Substitutions in a nanobody against an ABM domain-containing protein from Bacillales

Starting nanobody: QVQLQESGGGVVGPGGSLRLACAFSGRTESIYLAAWFRQTPGEERDFVAAISDDGSYTSYGDFVEGRFTITRDNAKNTVNLQMNFLKPEDTADYYCAAITYSGGGRLFQYWGQGTQVTVSS

Target: MIIIHAKFYVNPEKREGFLAEVKPLIAESQAEEGNIYYDLYEQSEQKNVFIMVEAWRDSEAVKFHNATSHFTSFAGKAGEFLSAPLEVKLYNAEETNV

Predicted complex (target, then binder):
């Protein structure tokens, strides 16, 4: 299972545009066969700081997702909304029973 | 570091064809996604086409309607866009762009300078 954390530092003046653009990205990403979950959260203590928390079946699912029109369309525009560089961390992970 | 250079833009009549090329240089092994975008003055940049590093996955913007084909030649470090049945509304600056493995890249960090396509009536 691949876990992705993508952290967005959104320009306050661009907040509504960012949320409008990310909404179809979330819906279409969640419809992909290889997606386990794809959810956007805002940091409770820092307005306009968001994290996308993603889980993918495997690295092939991530490769497919990264080539989709909904991802690439958003990725081409996303820099317009940010006040700082996107921060991304990827993990190869297994769910544990503890 | 990756550098991208577009070529193949020009002027054609409606229904004509053009083939755009994007040449990569530098750390080209780090590219996992390449894409074409287009922009007309005063408008937002539109997604045209994308291709994965091994060519196994492609996607197209809705306006393409089967008229364009993206291909990749890893031996030549090029990504090509075959554009057929061109319409006046396809007139734009066309940019190639890349996402790399480094930094967990989820945004297009590398862009070419663009090549103009003009479809005149």
């Amino acid at each position: 299972m691949i876990i992705i954390h993508a952290k967005f530092y959104v320009n306050p003046e661009k907040r509504e545009g960012f949320l409008a653009e990310v909404k179809p990205l979330i819906a279409e990403s969640q419809a992909e066969e290889g997606n386990i979950y794809y959810d956007l959260y805002e940091q409770s203590e820092q307005k306009n700081v968001f994290i996308m928390v993603e889980a993918w079946r495997d690295s092939e699912a991530v490769k497919f997702h990264n080539a989709t029109s909904h991802f690439t369309s958003f990725a081409g525009k996303a820099g317009e909304f940010l006040s700082a560089p996107l921060e991304v961390k990827l993990y190869n992970a297994e769910e544990t029973n503890v | 570091q990756v550098q991208l250079q577009e070529s193949g833009g020009g002027v054609v009549g409606p229904g004509g064809s053009l083939r755009l090329a994007c040449a990569f240089s530098g750390r080209t092994e780090s590219i996992y996604l390449a894409a074409w975008f287009r922009q007309t003055p005063g408008e937002e940049r539109d997604f045209v086409a994308a291709i994965s590093d091994d060519g196994s996955y492609t996607s197209y913007g809705d306006f393409v309607e089967g008229r364009f084909t993206i291909t990749r030649d890893n031996a030549k470090n090029t990504v090509n866009l075959q554009m057929n049945f061109l319409k006046p509304e396809d007139t734009a600056d066309y940019y190639c762009a890349a996402i790399t493995y480094s930094g967990g890249g989820r945004l297009f960090q590398y862009w070419g300078q663009g090549t103009q396509v003009t479809v005149s009536s």

The starting design lay across a helical stretch of the target and a neighboring strand. In CDR2, D53 and D54 formed salt bridges with target K63, while Y57 hydrogen-bonded to target E60 and leaned on K63 and F64. CDR1 residues Y32 and L33 met target N66, and framework F37, F47 and W111 covered the target surface from S69 to G76. From CDR3, R106 reached target I4, E54, N66, F71 and V88, with L107 and F108 near target A75.

All structures and binding outcomes here came from computation, with nothing measured. Numbering is sequential along each chain, not an antibody scheme. Substitutions always belong to the binder, and "the parent" means the best design at that point.

1. The L33F+D54V mutant's predicted grip was far looser than the starting design's. No reliable binding arrangement emerged. V54 could not keep the salt bridge to target K63, and F33 may have crowded target N66 and A67, but neither was tested alone. The starting design remained the parent.

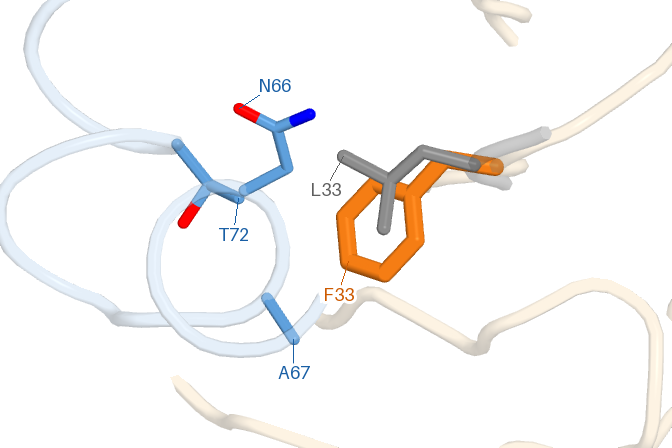
L33F beside target N66, A67 and T72, with the old side chain gray, the new one orange and target residues blue. The close-ups each come from a single predicted structure, whose polar contacts are dashed; the discussion ignores those that don't recur across predictions.

2. A50F+D54H+G103T+G104V made the modelled hold much weaker, again without a dependable placement, and was dropped. A50 had sat against target T72, where a ring might not fit. The mutant also gave up the D54 charge and two flexible CDR3 glycines.

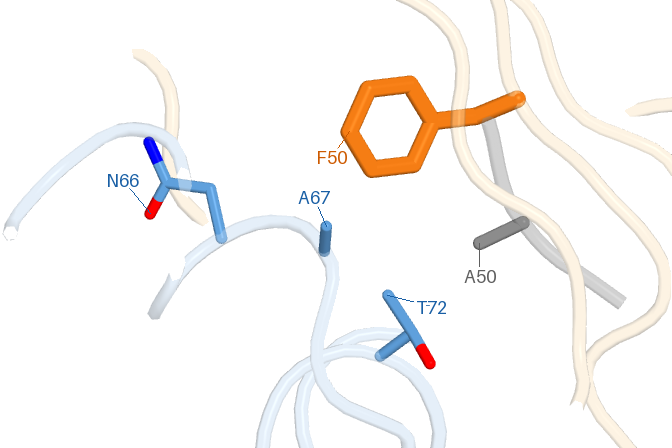
A50F with target N66, A67 and T72.

3. For A50Y+D53Q+G104L+F108V, predicted binding was far lower, and the parent stayed. The complex was too uncertain to interpret. Possible costs included bulk at position 50, loss of the D53 charge facing target K63, and a smaller side chain where F108 had covered target T72 and A75.

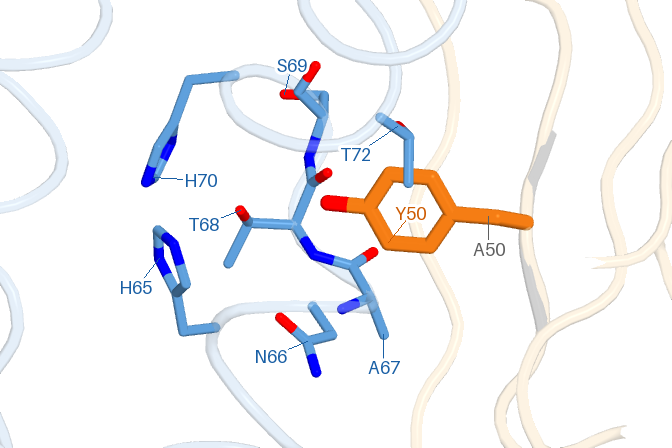
A50Y laid onto the earlier design's pose, with target residues H65 to H70 and T72.

4. G104F+F108Y was predicted to associate about as readily as the parent. Y108 kept the contacts with target T72 and A75, added G76, and made a backbone hydrogen bond to A75. F104 found no lasting partner. The loss of some CDR1 packing and the D53 salt bridge may have offset the gains, and neither substitution was kept.

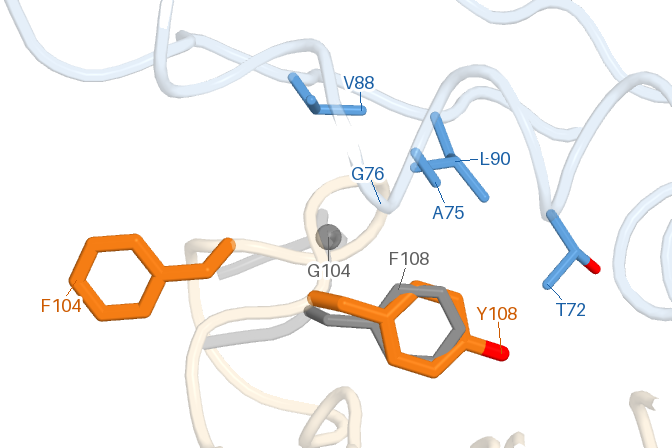
F108Y and G104F with target T72, A75, G76, V88 and L90.

5. Once L33T+A50T+D54Y+T58S was introduced, the computed interaction weakened. T50 hydrogen-bonded to target T72 and reached A67, but T33 only grazed target N66, and Y54 gave up the salt bridge to target K63 for nothing lasting. S58, like T58, hardly engaged. The losses apparently outweighed the new hydrogen bonds, so the parent stood.

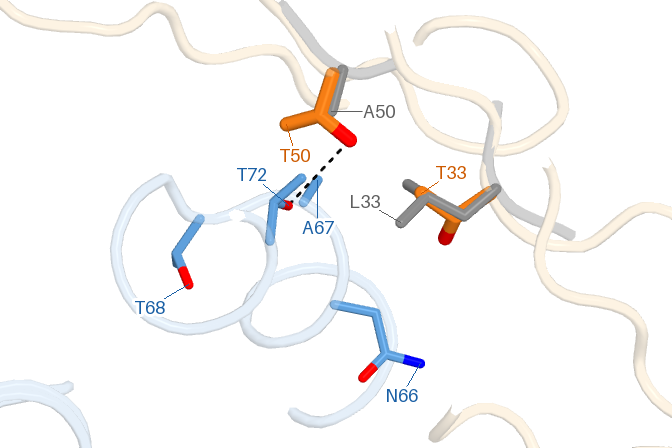
A50T and L33T with target N66, A67, T68 and T72.

6. With L33V+L107I, predicted affinity rose. V33 kept target N66 but let go of A67, while I107 kept target L86 but left A75. The G105 backbone gained a hydrogen bond to target N66, and framework E44 lost its salt bridge to target K77. These contacts did not readily explain the gain. This mutant became the parent.

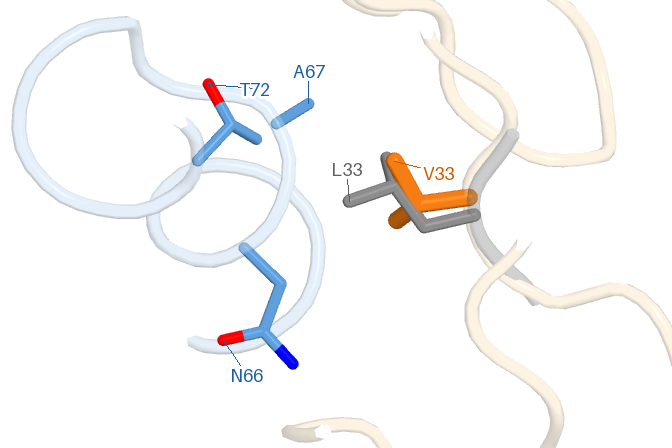
L33V with target N66, A67 and T72.

7. Y32F+S102D+Q109A had a tighter predicted grip and became the next parent. F32 lay against target N66 and F71, where tyrosine had met K63 and N66. A109 settled onto target G76, which glutamine had not engaged, while position 102 stayed out of contact. The binder also repositioned, bringing V33 onto target A67 and T72. In this design, CDR3 ran along the target strand, with backbone hydrogen bonds from G105 to target V88 and from I107 to target L86. Removing polar groups at 32 and 109 may have allowed this closer fit, though no substitution was isolated.

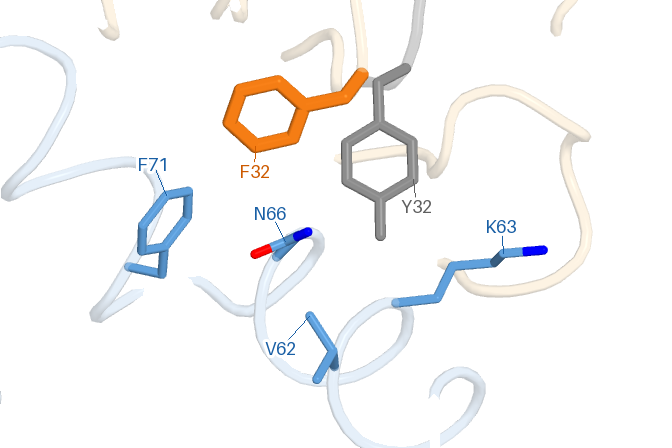
Y32F with target V62, K63, N66 and F71.

8. I51E+S59Y+G105S+R106T loosened the modelled hold sharply and was discarded. No trustworthy complex was obtained. In the parent, S59 had hydrogen-bonded to the backbone of target A67, G105 had paired with target V88, and R106 had rested on target P85. Any of these could have been disrupted, and a charge at the usually inward-facing position 51 may have strained the nanobody itself.

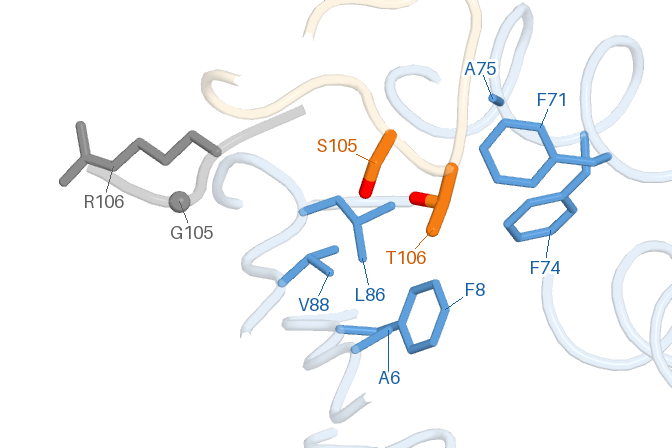
R106T and G105S laid onto the earlier design's pose, with target A6, F8, F71, F74, A75, L86 and V88.

9. For A50L+S52E+Y57W, computed binding was much lower. L50 lost the contact alanine had made with target A67. E52 touched target K63, as serine had, without forming a salt bridge. W57 kept target F64 but lost E60 and K63. The binder moved and shed CDR1 contacts, suggesting that the larger side chains fitted poorly along the helix. The parent was retained.

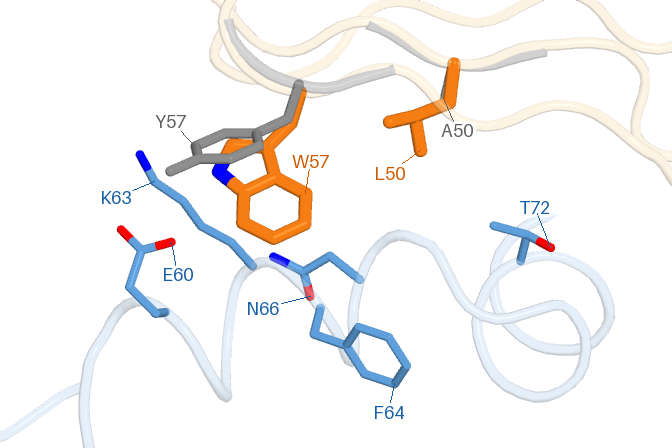
Y57W and A50L, with the old binder laid onto the new pose, beside target E60, K63, F64, N66 and T72.

10. F32S+F108Y was expected to associate less readily than the parent and was not kept. S32 lost the ring's contacts with target N66 and F71, whereas Y108 met target P85 just as phenylalanine had. W111 also lost its hydrogen bond to the backbone of target G76. The missing ring at 32 seemed the likelier cause.

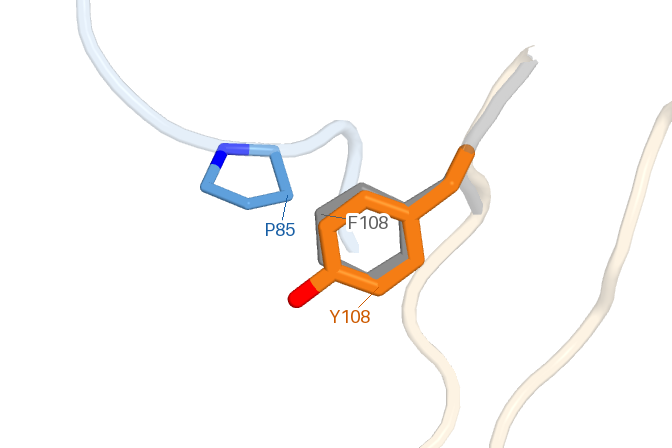
F108Y beside target P85.

11. Once G103R+G104N+R106Y+I107V was introduced, the predicted interaction strengthened. Y106 extended the contact at target P85 to E87, plausibly because a flat ring covers the strand well. V107 preserved the backbone hydrogen bond to target L86 and the packing with L86 and V88. R103 and N104 made no persistent contact, while A50 gained target T72. Credit could not be divided, and all four passed into the new parent.

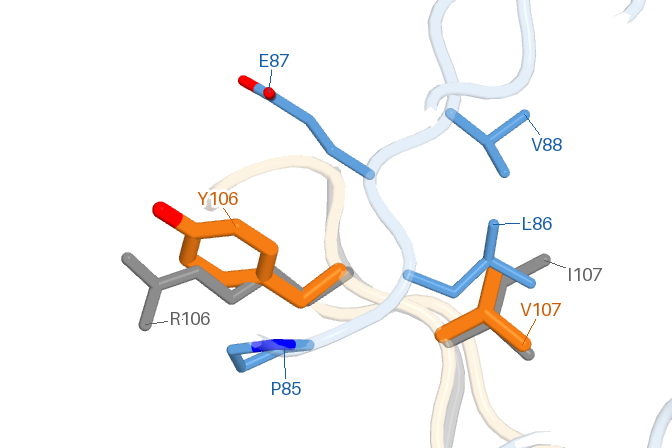
I107V and R106Y with target P85, L86, E87 and V88.

12. With Y57F+Y106F, predicted affinity stayed about where it was. F57 lost the hydrogen bond to target E60 but still covered K63 and F64, and F106 still covered target P85 and E87. The rings therefore appeared to matter more than their hydroxyls. The parent kept both tyrosines.

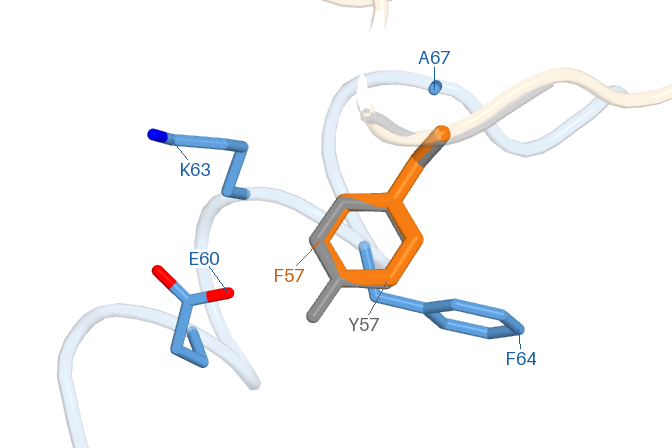
Y57F with target E60, K63, F64 and A67.

13. The Y57F+G105R mutant's modelled grip was far looser. F57 behaved as before. R105 hydrogen-bonded to target N66 and touched V88 and L90, but the backbone bond to V88 vanished, and the binder shifted away from several CDR1 contacts. Since Y57F had been tolerated in mutant 12, G105R was the probable cause, perhaps because strand pairing left no room for a side chain. The parent stood.

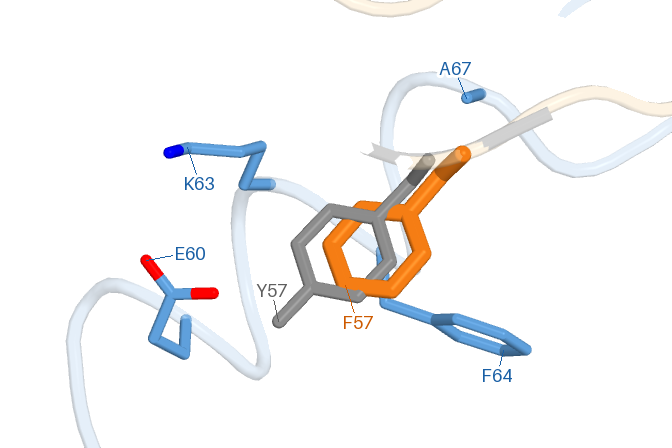
The Y57F substitution beside target E60, K63, F64 and A67.

14. I51M+S59D+G105D greatly weakened the predicted hold, gave no credible docking, and was set aside. I51 had only brushed target A67, but S59 and G105 had both hydrogen-bonded to target backbone. Aspartate may have suited neither site, since burying a charge without a partner is costly.

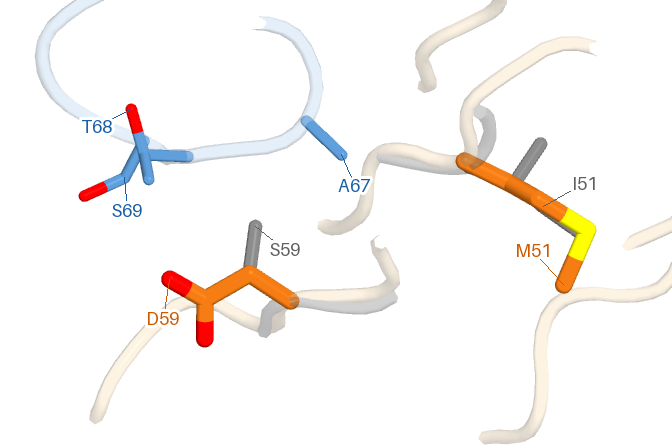
S59D and I51M laid onto the earlier design's pose, with target A67, T68 and S69.

15. For D53N+Y101Q+G105Q+Y106R, predicted binding dropped steeply. Position 53 remained marginal. Q101 lost tyrosine's packing with target V88 and L90 and its hydrogen bond to the V88 backbone, while Q105 touched L90 but no longer paired with V88. As the binder shifted, R106 left target P85 and E87 for a site resembling its original one, including the salt bridge to target E54. That apparently could not compensate for the lost strand contacts, and the parent stayed.

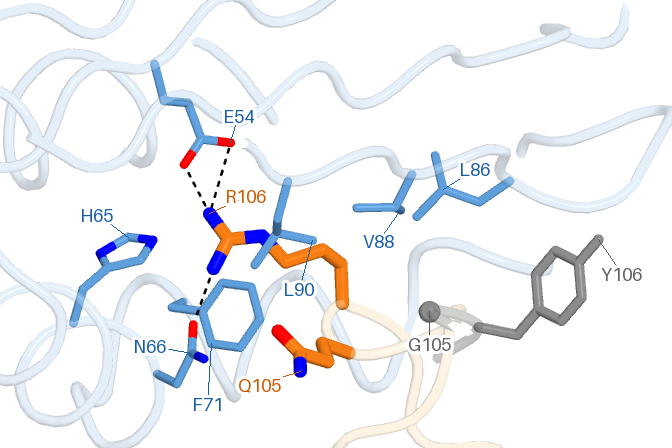
Y106R and G105Q, with the old binder laid onto the new pose, beside target E54, H65, N66, F71, L86, V88 and L90.

16. F32L+V33L was predicted to associate far less readily and was dropped. L32 kept target N66 but lost F71, which L33 picked up while giving up A67. Framework F37 and F47 gained target T72. So modest a rearrangement did not explain the size of the decline, though a ring followed by a compact side chain may have fitted the helix better.

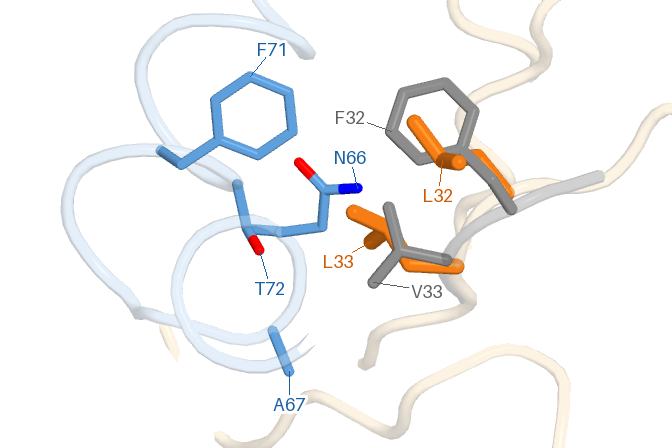
V33L and F32L with target N66, A67, F71 and T72.

17. Once D54E+Y57P+T58S+Y106V was introduced, the computed interaction weakened greatly. Binder E54 preserved the salt bridge to target K63 but not the packing against it. P57 still touched target K63 and F64 without bonding to E60, V106 lost target E87, and S58 lost a faint contact. Removing two rings, and constraining CDR2 with proline, were plausible causes. The parent was unchanged.

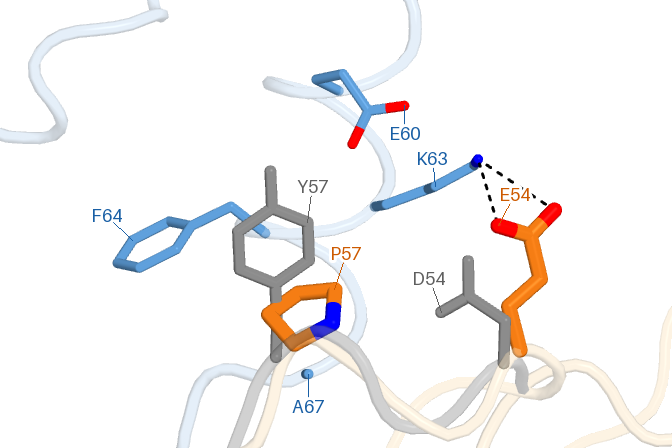
Y57P and D54E with target E60, K63, F64 and A67.

18. With Y57D+A109Q, predicted affinity fell a long way. D57 kept only target F64 and put a negative charge where tyrosine had bonded to acidic target E60. Q109 lost target G76, and the binder shifted, pulling V33 and A50 off target A67. Either substitution could have been responsible, and neither was kept.

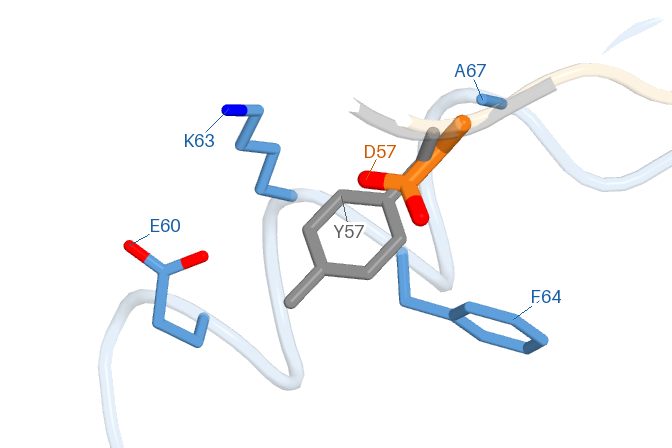
Y57D with target E60, K63, F64 and A67.

The best design was mutant 11, carrying Y32F+L33V+S102D+G103R+G104N+R106Y+L107V+Q109A relative to the start. Its interface was modelled with confidence, and its predicted binding was far stronger than the starting design's.

Final nanobody: QVQLQESGGGVVGPGGSLRLACAFSGRTESIFVAAWFRQTPGEERDFVAAISDDGSYTSYGDFVEGRFTITRDNAKNTVNLQMNFLKPEDTADYYCAAITYDRNGYVFAYWGQGTQVTVSS

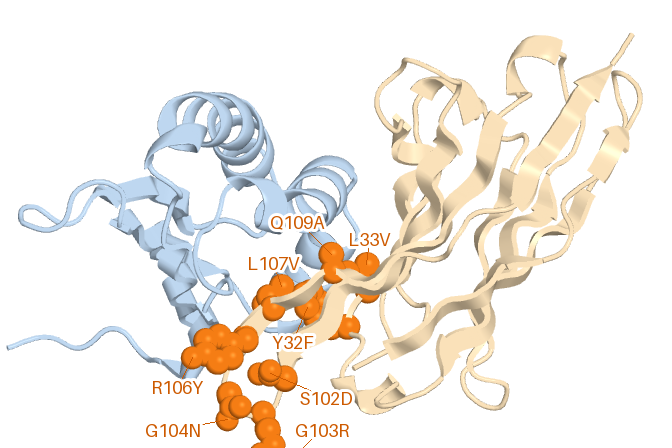
The whole final complex, with the target pale blue, the binder pale orange and the side chains that differ from the start as orange spheres.

The predictions favored a binder that held the target's helical face and neighboring strand together, although most preferences were inferred from combined substitutions. On the helical face, they favored phenylalanine at 32 against target N66 and F71, compact V33 and A50 against target A67 and T72, and small A109 beside W111 at target G76. In CDR2, the favored arrangement had acidic D54 facing target K63, tyrosine or phenylalanine at 57 over target K63 and F64, and S59 bonding to the backbone of target A67.

Along the strand, they favored Y101 against target V88 and L90, glycine at 105 for backbone pairing with target V88, a ring at 106 over target P85 and E87, and valine or isoleucine at 107 against target L86 and V88. Positions 102 to 104 made no lasting contact. The changes to avoid were those found in mutants with weaker predicted binding: anything larger than alanine at 50, any side chain at 105, loss of the ring at 32 or 101, loss of the charge at 54, and tryptophan, proline or aspartate at 57. New salt bridges or hydrogen bonds did not rescue mutants that lost the strand pairing.